# Reshaping a minibinder interface against a bacterial MaoC-like protein

The target, a bacterial MaoC-like domain-containing protein: MSEEALEKAYETMTSRIGEQTTQSEWFEVTQERINDFAEVTMDHQWIHIDVELAKAGPFGAPIAHGQLTLSIMGHLPKAADAANEAITLEGQKLSINYGFNKVRFPSPVPAGAKVRTTGTLKTVEIKGGMIEVMNELVMEVQGQEKPCCVAESLGRLVF

The starting minibinder, 64 residues long: QFNYGKLFVKVYEEALRNGDSETEAMRKVRDALKERAPGLSPEELEKVMQFWQMYIDMVLDYYQ

Predicted structure:
């Protein structure tokens, strides 16, 4: 029954708090992708799309919108050896993207830079007959010490 | 592509070490930028200099 599946899934998930749940391949954030995001979001601030003017700026290139990094960080192609960190739950019918607690953008992503997301399971709670999980997602930029995005991603698992 | 980041932070820091005010230090960054990117209109230069100010403030604040 769904209550038994819920309780078993809760025990499984709580036993893995603190474990890495995902890691992506390095992914290049191209100027074309940034331009497309500017069009879709209607955010045409010059630092994202004006290539010639941005050359005179501190990065030598335009930078991605912070929102672009948030939008893609959970969807980057997985690294070849990351699949065994996935958690399989018997009886799970669906997962709901419930939102985020916090999002921060500590450093920029210049056009052409490579980014990678690592996810860690941080909390597991039973709420409203569902399991709410929080994964902390950290997107790093190759060659930069500070991450470009840190997000507390909330999912709700239905059984 | 030309990347001014480290160079212009050094220009700013050296100006401060030599007793310049922050305003004077940023003027030296502006002058260096005008030499290396002379095609910027006055309006374009002002946009870029505002972003340079924010960047330099962040970098210096980060390493305190």
């Amino acid at each position: 029954m769904s209550e038994e599946a819920l309780e078993k899934a809760y025990e499984t998930m709580t036993s893995r708090i603190g474990e890495q749940t995902t890691q992506s391949e390095w992914f290049e954030v191209t100027q074309e992708r940034i331009n497309d995001f500017a069009e879709v979001t209607m955010d045409h601030q010059w630092i994202h799309i004006d290539v010639e003017l941005a050359k005179a700026g501190p990065f030598g290139a335009p930078i991605a919108h912070g929102q672009l990094t948030l939008s893609i960080m959970g969807h980057l192609p997985k690294a070849a050896d990351a699949a065994n960190e996935a958690i399989t739950l018997e009886g799970q019918k669906l997962s709901i993207n419930y939102g985020f607690n916090k999002v921060r953008f500590p450093s920029p992503v210049p056009a052409g830079a490579k980014v990678r997301t690592t996810g860690t399971l941080k909390t597991v709670e039973i709420k409203g007959g569902m399991i709410e999980v929080m994964n902390e997602l950290v997107m790093e930029v190759q060659g930069q010490e500070k991450p470009c995005c840190v997000a507390e991603s909330l999912g709700r698992l239905v059984f | 592509q030309f990347n001014y980041g480290k160079l212009f932070v050094k220009v700013y820091e050296e100006a401060l070490r030599n007793g310049d005010s922050e305003t004077e230090a940023m003027r030296k960054v502006r002058d260096a930028l005008k030499e290396r990117a002379p095609g910027l209109s006055p309006e374009e230069l002002e946009k870029v200099m505002q972003f340079w100010q924010m960047y330099i403030d962040m970098v210096l604040d980060y390493y305190q």

The site combined helical target residues (W46, I47, L53, A56), the adjoining G57–P58–F59 loop, and further loops around P108 and K146. The binder met it mainly with helix 3. Every statement about binding here rests on calculation, with neither structures nor outcomes measured in an experiment.

## Helix 3 and the N-terminal loop

The binder replacement P42A was predicted to be neutral. Near the start of helix 3, neither proline nor alanine made steady contact with the target, and the starting design remained the running best.

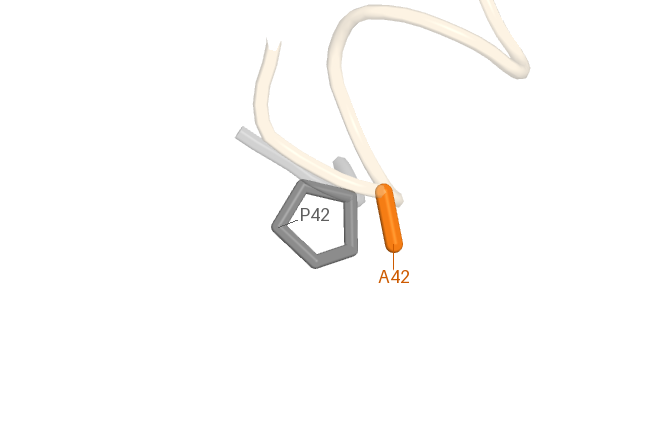
P42A, with the old side chain gray and the new one orange; target residues, blue in these close-ups, are too distant to be drawn here. In every panel, a dashed line is a polar contact in that particular model; the text counts only contacts that most of the models share.

W52M was also predicted to be neutral and was not kept. The helix 3 tryptophan had hydrogen-bonded to the backbone of target A56 and rested against G57 and P58. Methionine kept the packing without the bond, while binder Y4 reached target G60 and binder K47 left target W46. A flexible nonpolar side chain apparently sufficed in this background.

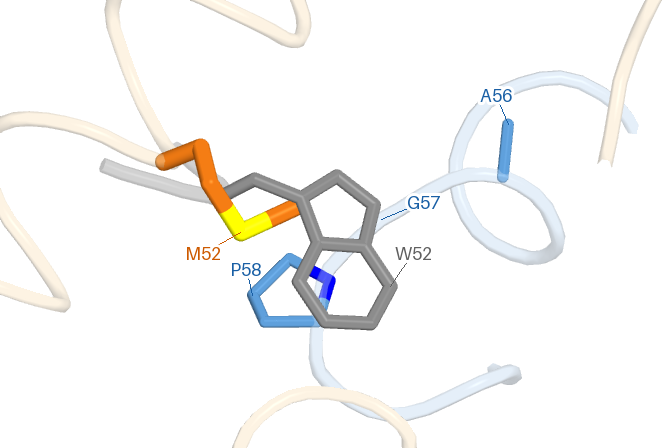
W52M beside target A56, G57 and P58.

F2K, in the N-terminal loop, was predicted to be beneficial and became the running best. Phenylalanine had only grazed target K55 and G60, lysine found no lasting partner, and binder V48 lost contact with target W46. These contacts did not explain the gain, although lysine generally suits an exposed position better than phenylalanine.

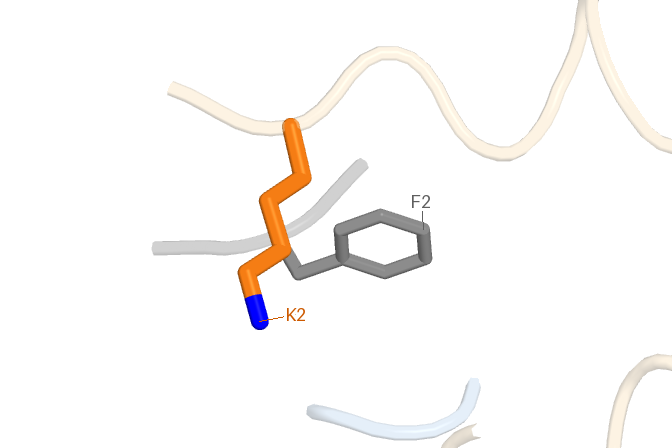
F2K, with the old binder laid onto the new pose and no target residue near enough to draw.

## The face over target P58, F59 and P108

The M58Y mutant was predicted to be deleterious and was dropped. Methionine on helix 3 had lain against target P108, whereas tyrosine made no steady contact. The rigid ring may have fitted this pose less readily than a flexible chain.

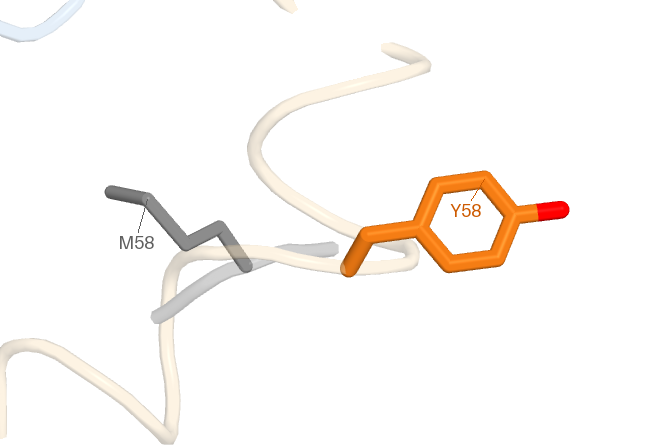
M58Y, with the old binder superposed on the new pose and no target residue in drawing range.

Y55M was predicted to be beneficial and joined F2K in the running best. The tyrosine had covered target P58 and F59. Methionine had no stable contact there, but its helix 3 neighbours gained some: M58 with target F59, V59 with P58, and V48 with W46. Binder L33 left target A56, and binder W52 lost its A56 hydrogen bond and G57 contact. Removing the ring plausibly let the helix settle differently against the loop.

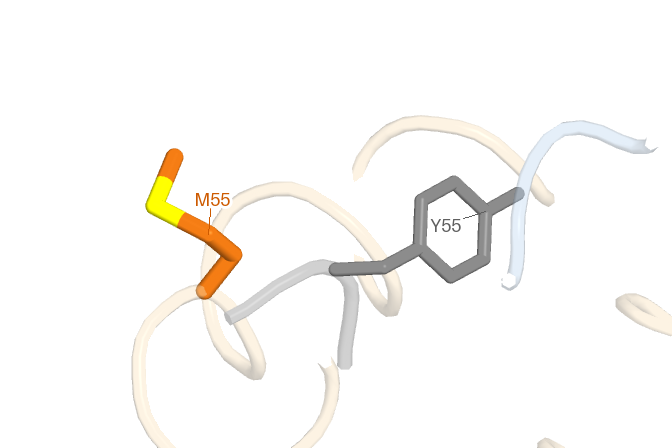
Y55M, with the old binder overlaid on the new pose and no target residue close enough to show.

Tried again on this running best, W52M was predicted to be strongly deleterious and was discarded. Tryptophan had been resting on target P58, and the mutant could not be placed on the target with confidence. With Y55 gone, the binder may have depended more on the W52 ring, since aromatic faces pair well with proline. A tolerated replacement need not stay tolerated once its neighbours change.

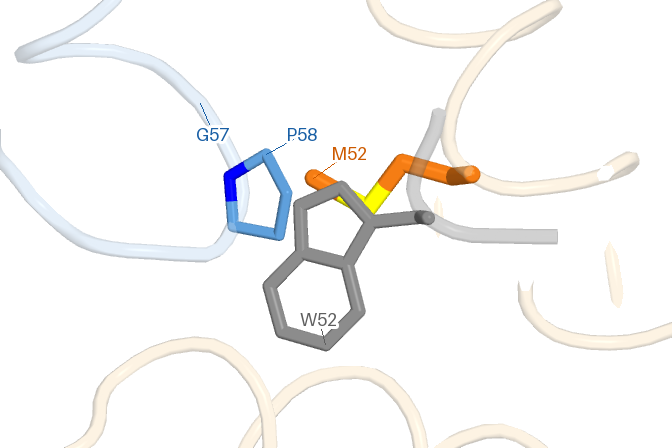
W52M near target G57 and P58.

The triple mutant F8L, F51Y and M58Y was predicted to be beneficial, and all three replacements were carried forward. Position 8, on helix 1, had no steady target contact before or after. Y51 sat against target W46, I47, P58 and F59, as phenylalanine had, and Y58 took over methionine's contacts with target F59, S107 and P108. No single replacement could be credited. Still, Y58 now reached the target, unlike in its earlier appearance, perhaps because Y55M had shifted the helix.

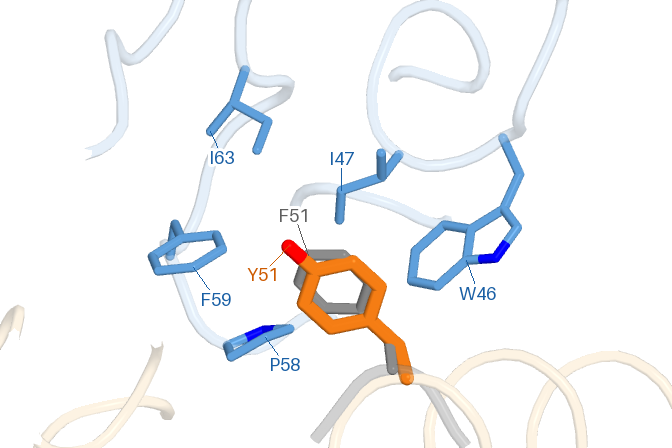
F51Y among target W46, I47, P58, F59 and I63.

## Along the target's helices and adjoining loop

E44Q, early in helix 3, was predicted to be deleterious, so glutamate stayed. Both side chains leaned on target L53, and the mutant even added a hydrogen bond from binder Y62 to target Q144. The contacts left this result unexplained; one possibility was that negative charge helped stabilize the helix's N-terminal end.

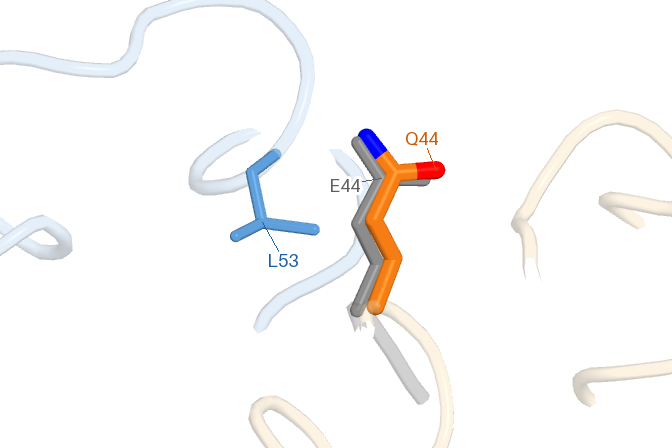
E44Q next to target L53.

A strongly deleterious effect was predicted for Y51E, which was rejected. Glutamate still touched target W46, I47 and P58 but no longer reached F59. This nonpolar patch had accommodated both phenylalanine and tyrosine, so the likely costs were the loss of a broad ring and the partial burial of a charge.

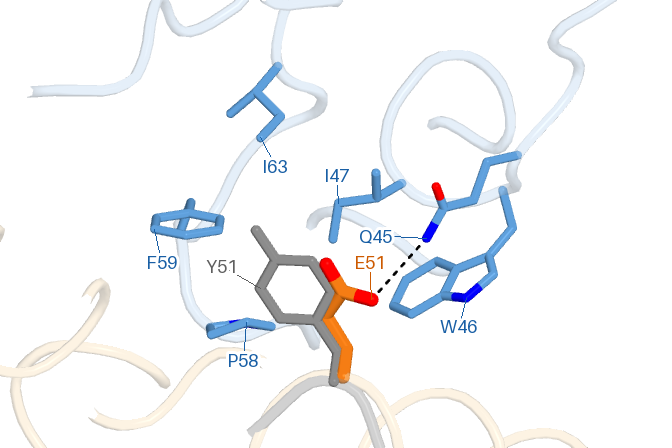
Y51E with target Q45, W46, I47, P58, F59 and I63.

V59T was predicted to be deleterious and left the running best unchanged. Valine had spanned target P58 and F59, while threonine reached only P58. Binder V48 regained target A56, and binder W52 recovered its A56 hydrogen bond and G57 contact, without making up the difference. Threonine resembles valine in shape, which suggested that its hydroxyl was a poor substitute for a methyl beside the target's phenylalanine.

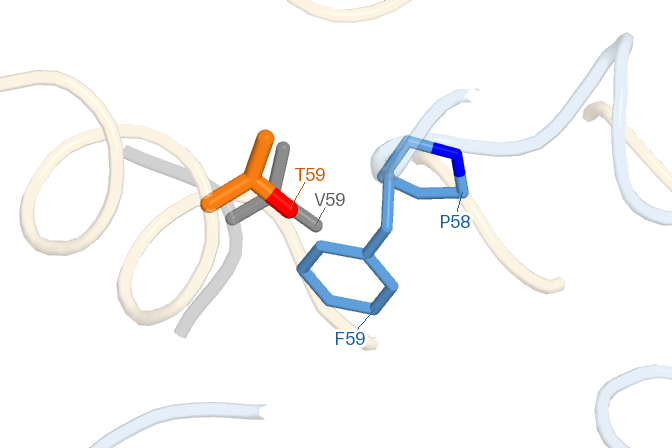
V59T facing target P58 and F59.

## The binder's two ends and helix 3

Back in the N-terminal loop, K2H was predicted to be neutral, and lysine was retained. In the current pose it had just brushed target K55, and histidine made no persistent contact. Neither appeared to contribute much directly to the interface.

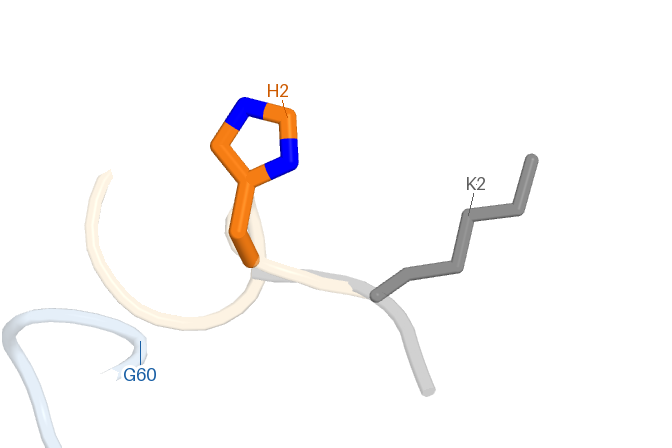
K2H with target G60.

Near the C-terminus, Y62N was predicted to be deleterious and was set aside. Tyrosine had lain across target F59 and P108, whereas asparagine only skimmed S107 and K146. Target A56 gained contacts with binder L33 and V48 and a hydrogen bond from W52, but lost binder L40. Binder K47 also left target L53, and binder Y63 lost its hydrogen bond to target P58. The short polar side chain probably could not hold this end of the helix as the ring had.

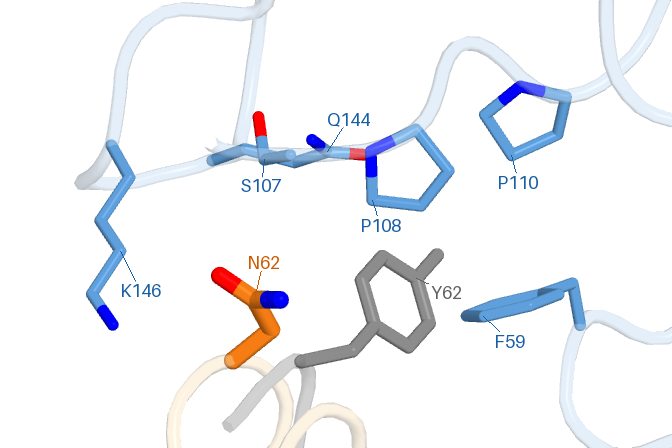
Y62N with target F59, S107, P108, P110, Q144 and K146.

Together, Y4A, K6E and W52M were predicted to be strongly deleterious, and none was kept. Y4 and K6 on helix 1 had lacked steady target contacts, while W52 had rested on target P58. No reliable bound arrangement emerged for the mutant. W52M was a reasonable suspect given its previous result, but the helix 1 replacements could also have contributed.

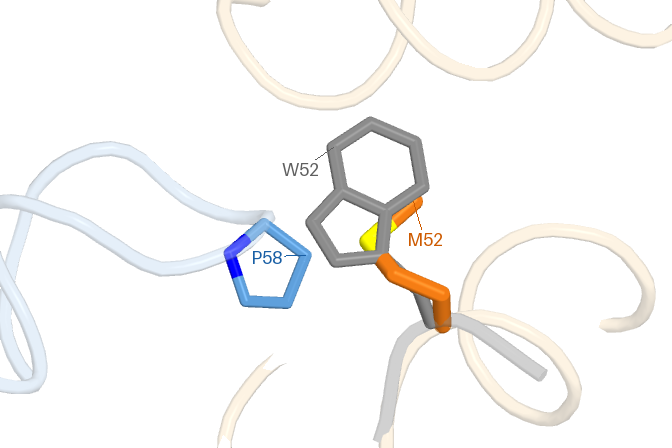
W52M, from the triple mutant, beside target P58.

For Y63V, the prediction was again strongly deleterious, and tyrosine stayed. At the end of helix 3, it had both pressed against target P58 and hydrogen-bonded to its backbone. Valine did neither, and a new bond from binder Y58 to the backbone of target S107 did not compensate. Ring and hydroxyl vanished together, so their contributions could not be separated.

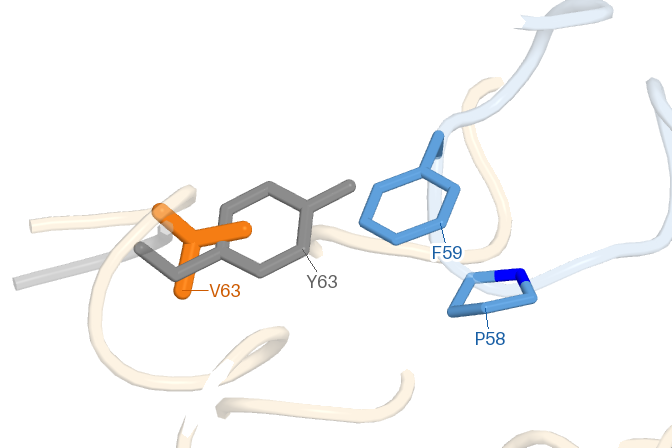
Y63V near target P58 and F59.

V48M on helix 3 was predicted to be neutral and was not adopted. Methionine kept valine's contacts with target W46 and L53 and extended to A56 and G57. However, binder L40 lost target A56 and binder K47 lost target L53, so the longer chain seemed to redistribute packing without improving it.

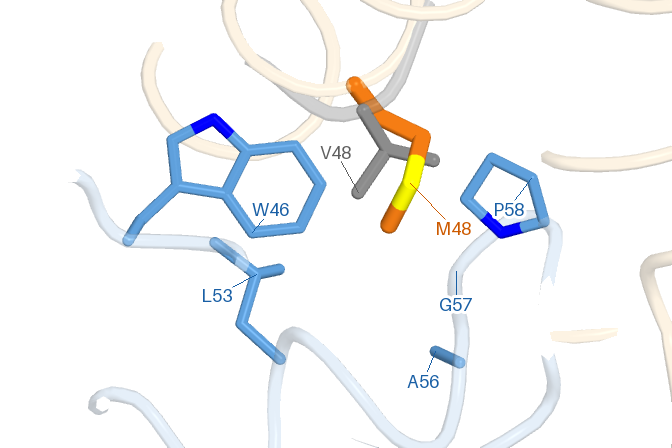
V48M amid target W46, L53, A56, G57 and P58.

A neutral outcome was likewise predicted for Q1N, leaving the running best as it was. The terminal glutamine had only glancing contact with target E52 and K55, and the shorter asparagine had none that lasted, consistent with a peripheral position.

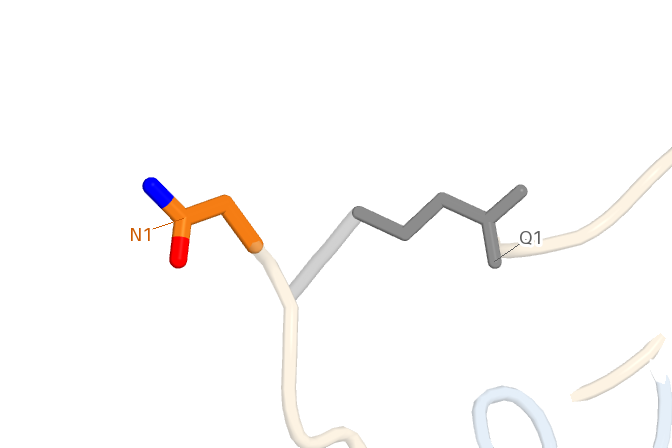
Q1N, with the old binder laid onto the new pose and no target residue near enough to draw.

## The whole interface

The best design overall carried F2K, F8L, F51Y, Y55M and M58Y: QKNYGKLLVKVYEEALRNGDSETEAMRKVRDALKERAPGLSPEELEKVMQYWQMMIDYVLDYYQ

It was predicted to bind far better than the starting design, with a confidently modelled interface.

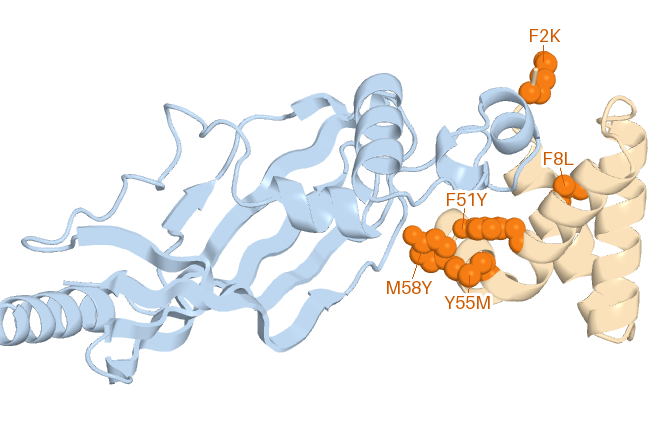
The final complex, with the target pale blue, the binder pale orange and side chains that differ from the start as orange spheres.

The predictions favored a helix that surrounded target P58 and F59 with aromatic and nonpolar side chains. On the binder, that meant an aromatic at 51 that also covered target W46 and I47, tryptophan at 52, valine at 59, tyrosine at 62 bridging target F59 and P108, and tyrosine at 63 reaching the P58 backbone. Bulk was not favored everywhere: methionine was preferred to tyrosine at 55, and tyrosine at 58 fitted only after other changes.

Toward target L53, the predictions accepted valine or methionine at binder position 48 and preferred glutamate to glutamine at 44. Binder L40 and K47 added packing, and binder D61 formed a salt bridge with target K146, though none of these was varied. Outside the main interface, lysine was preferred to phenylalanine at binder position 2, with histidine about equal to lysine. The changes to avoid, by these predictions, were a negative charge at 51, small polar residues at 59 or 62, valine at 63, and methionine at 52 in the designs carrying Y55M.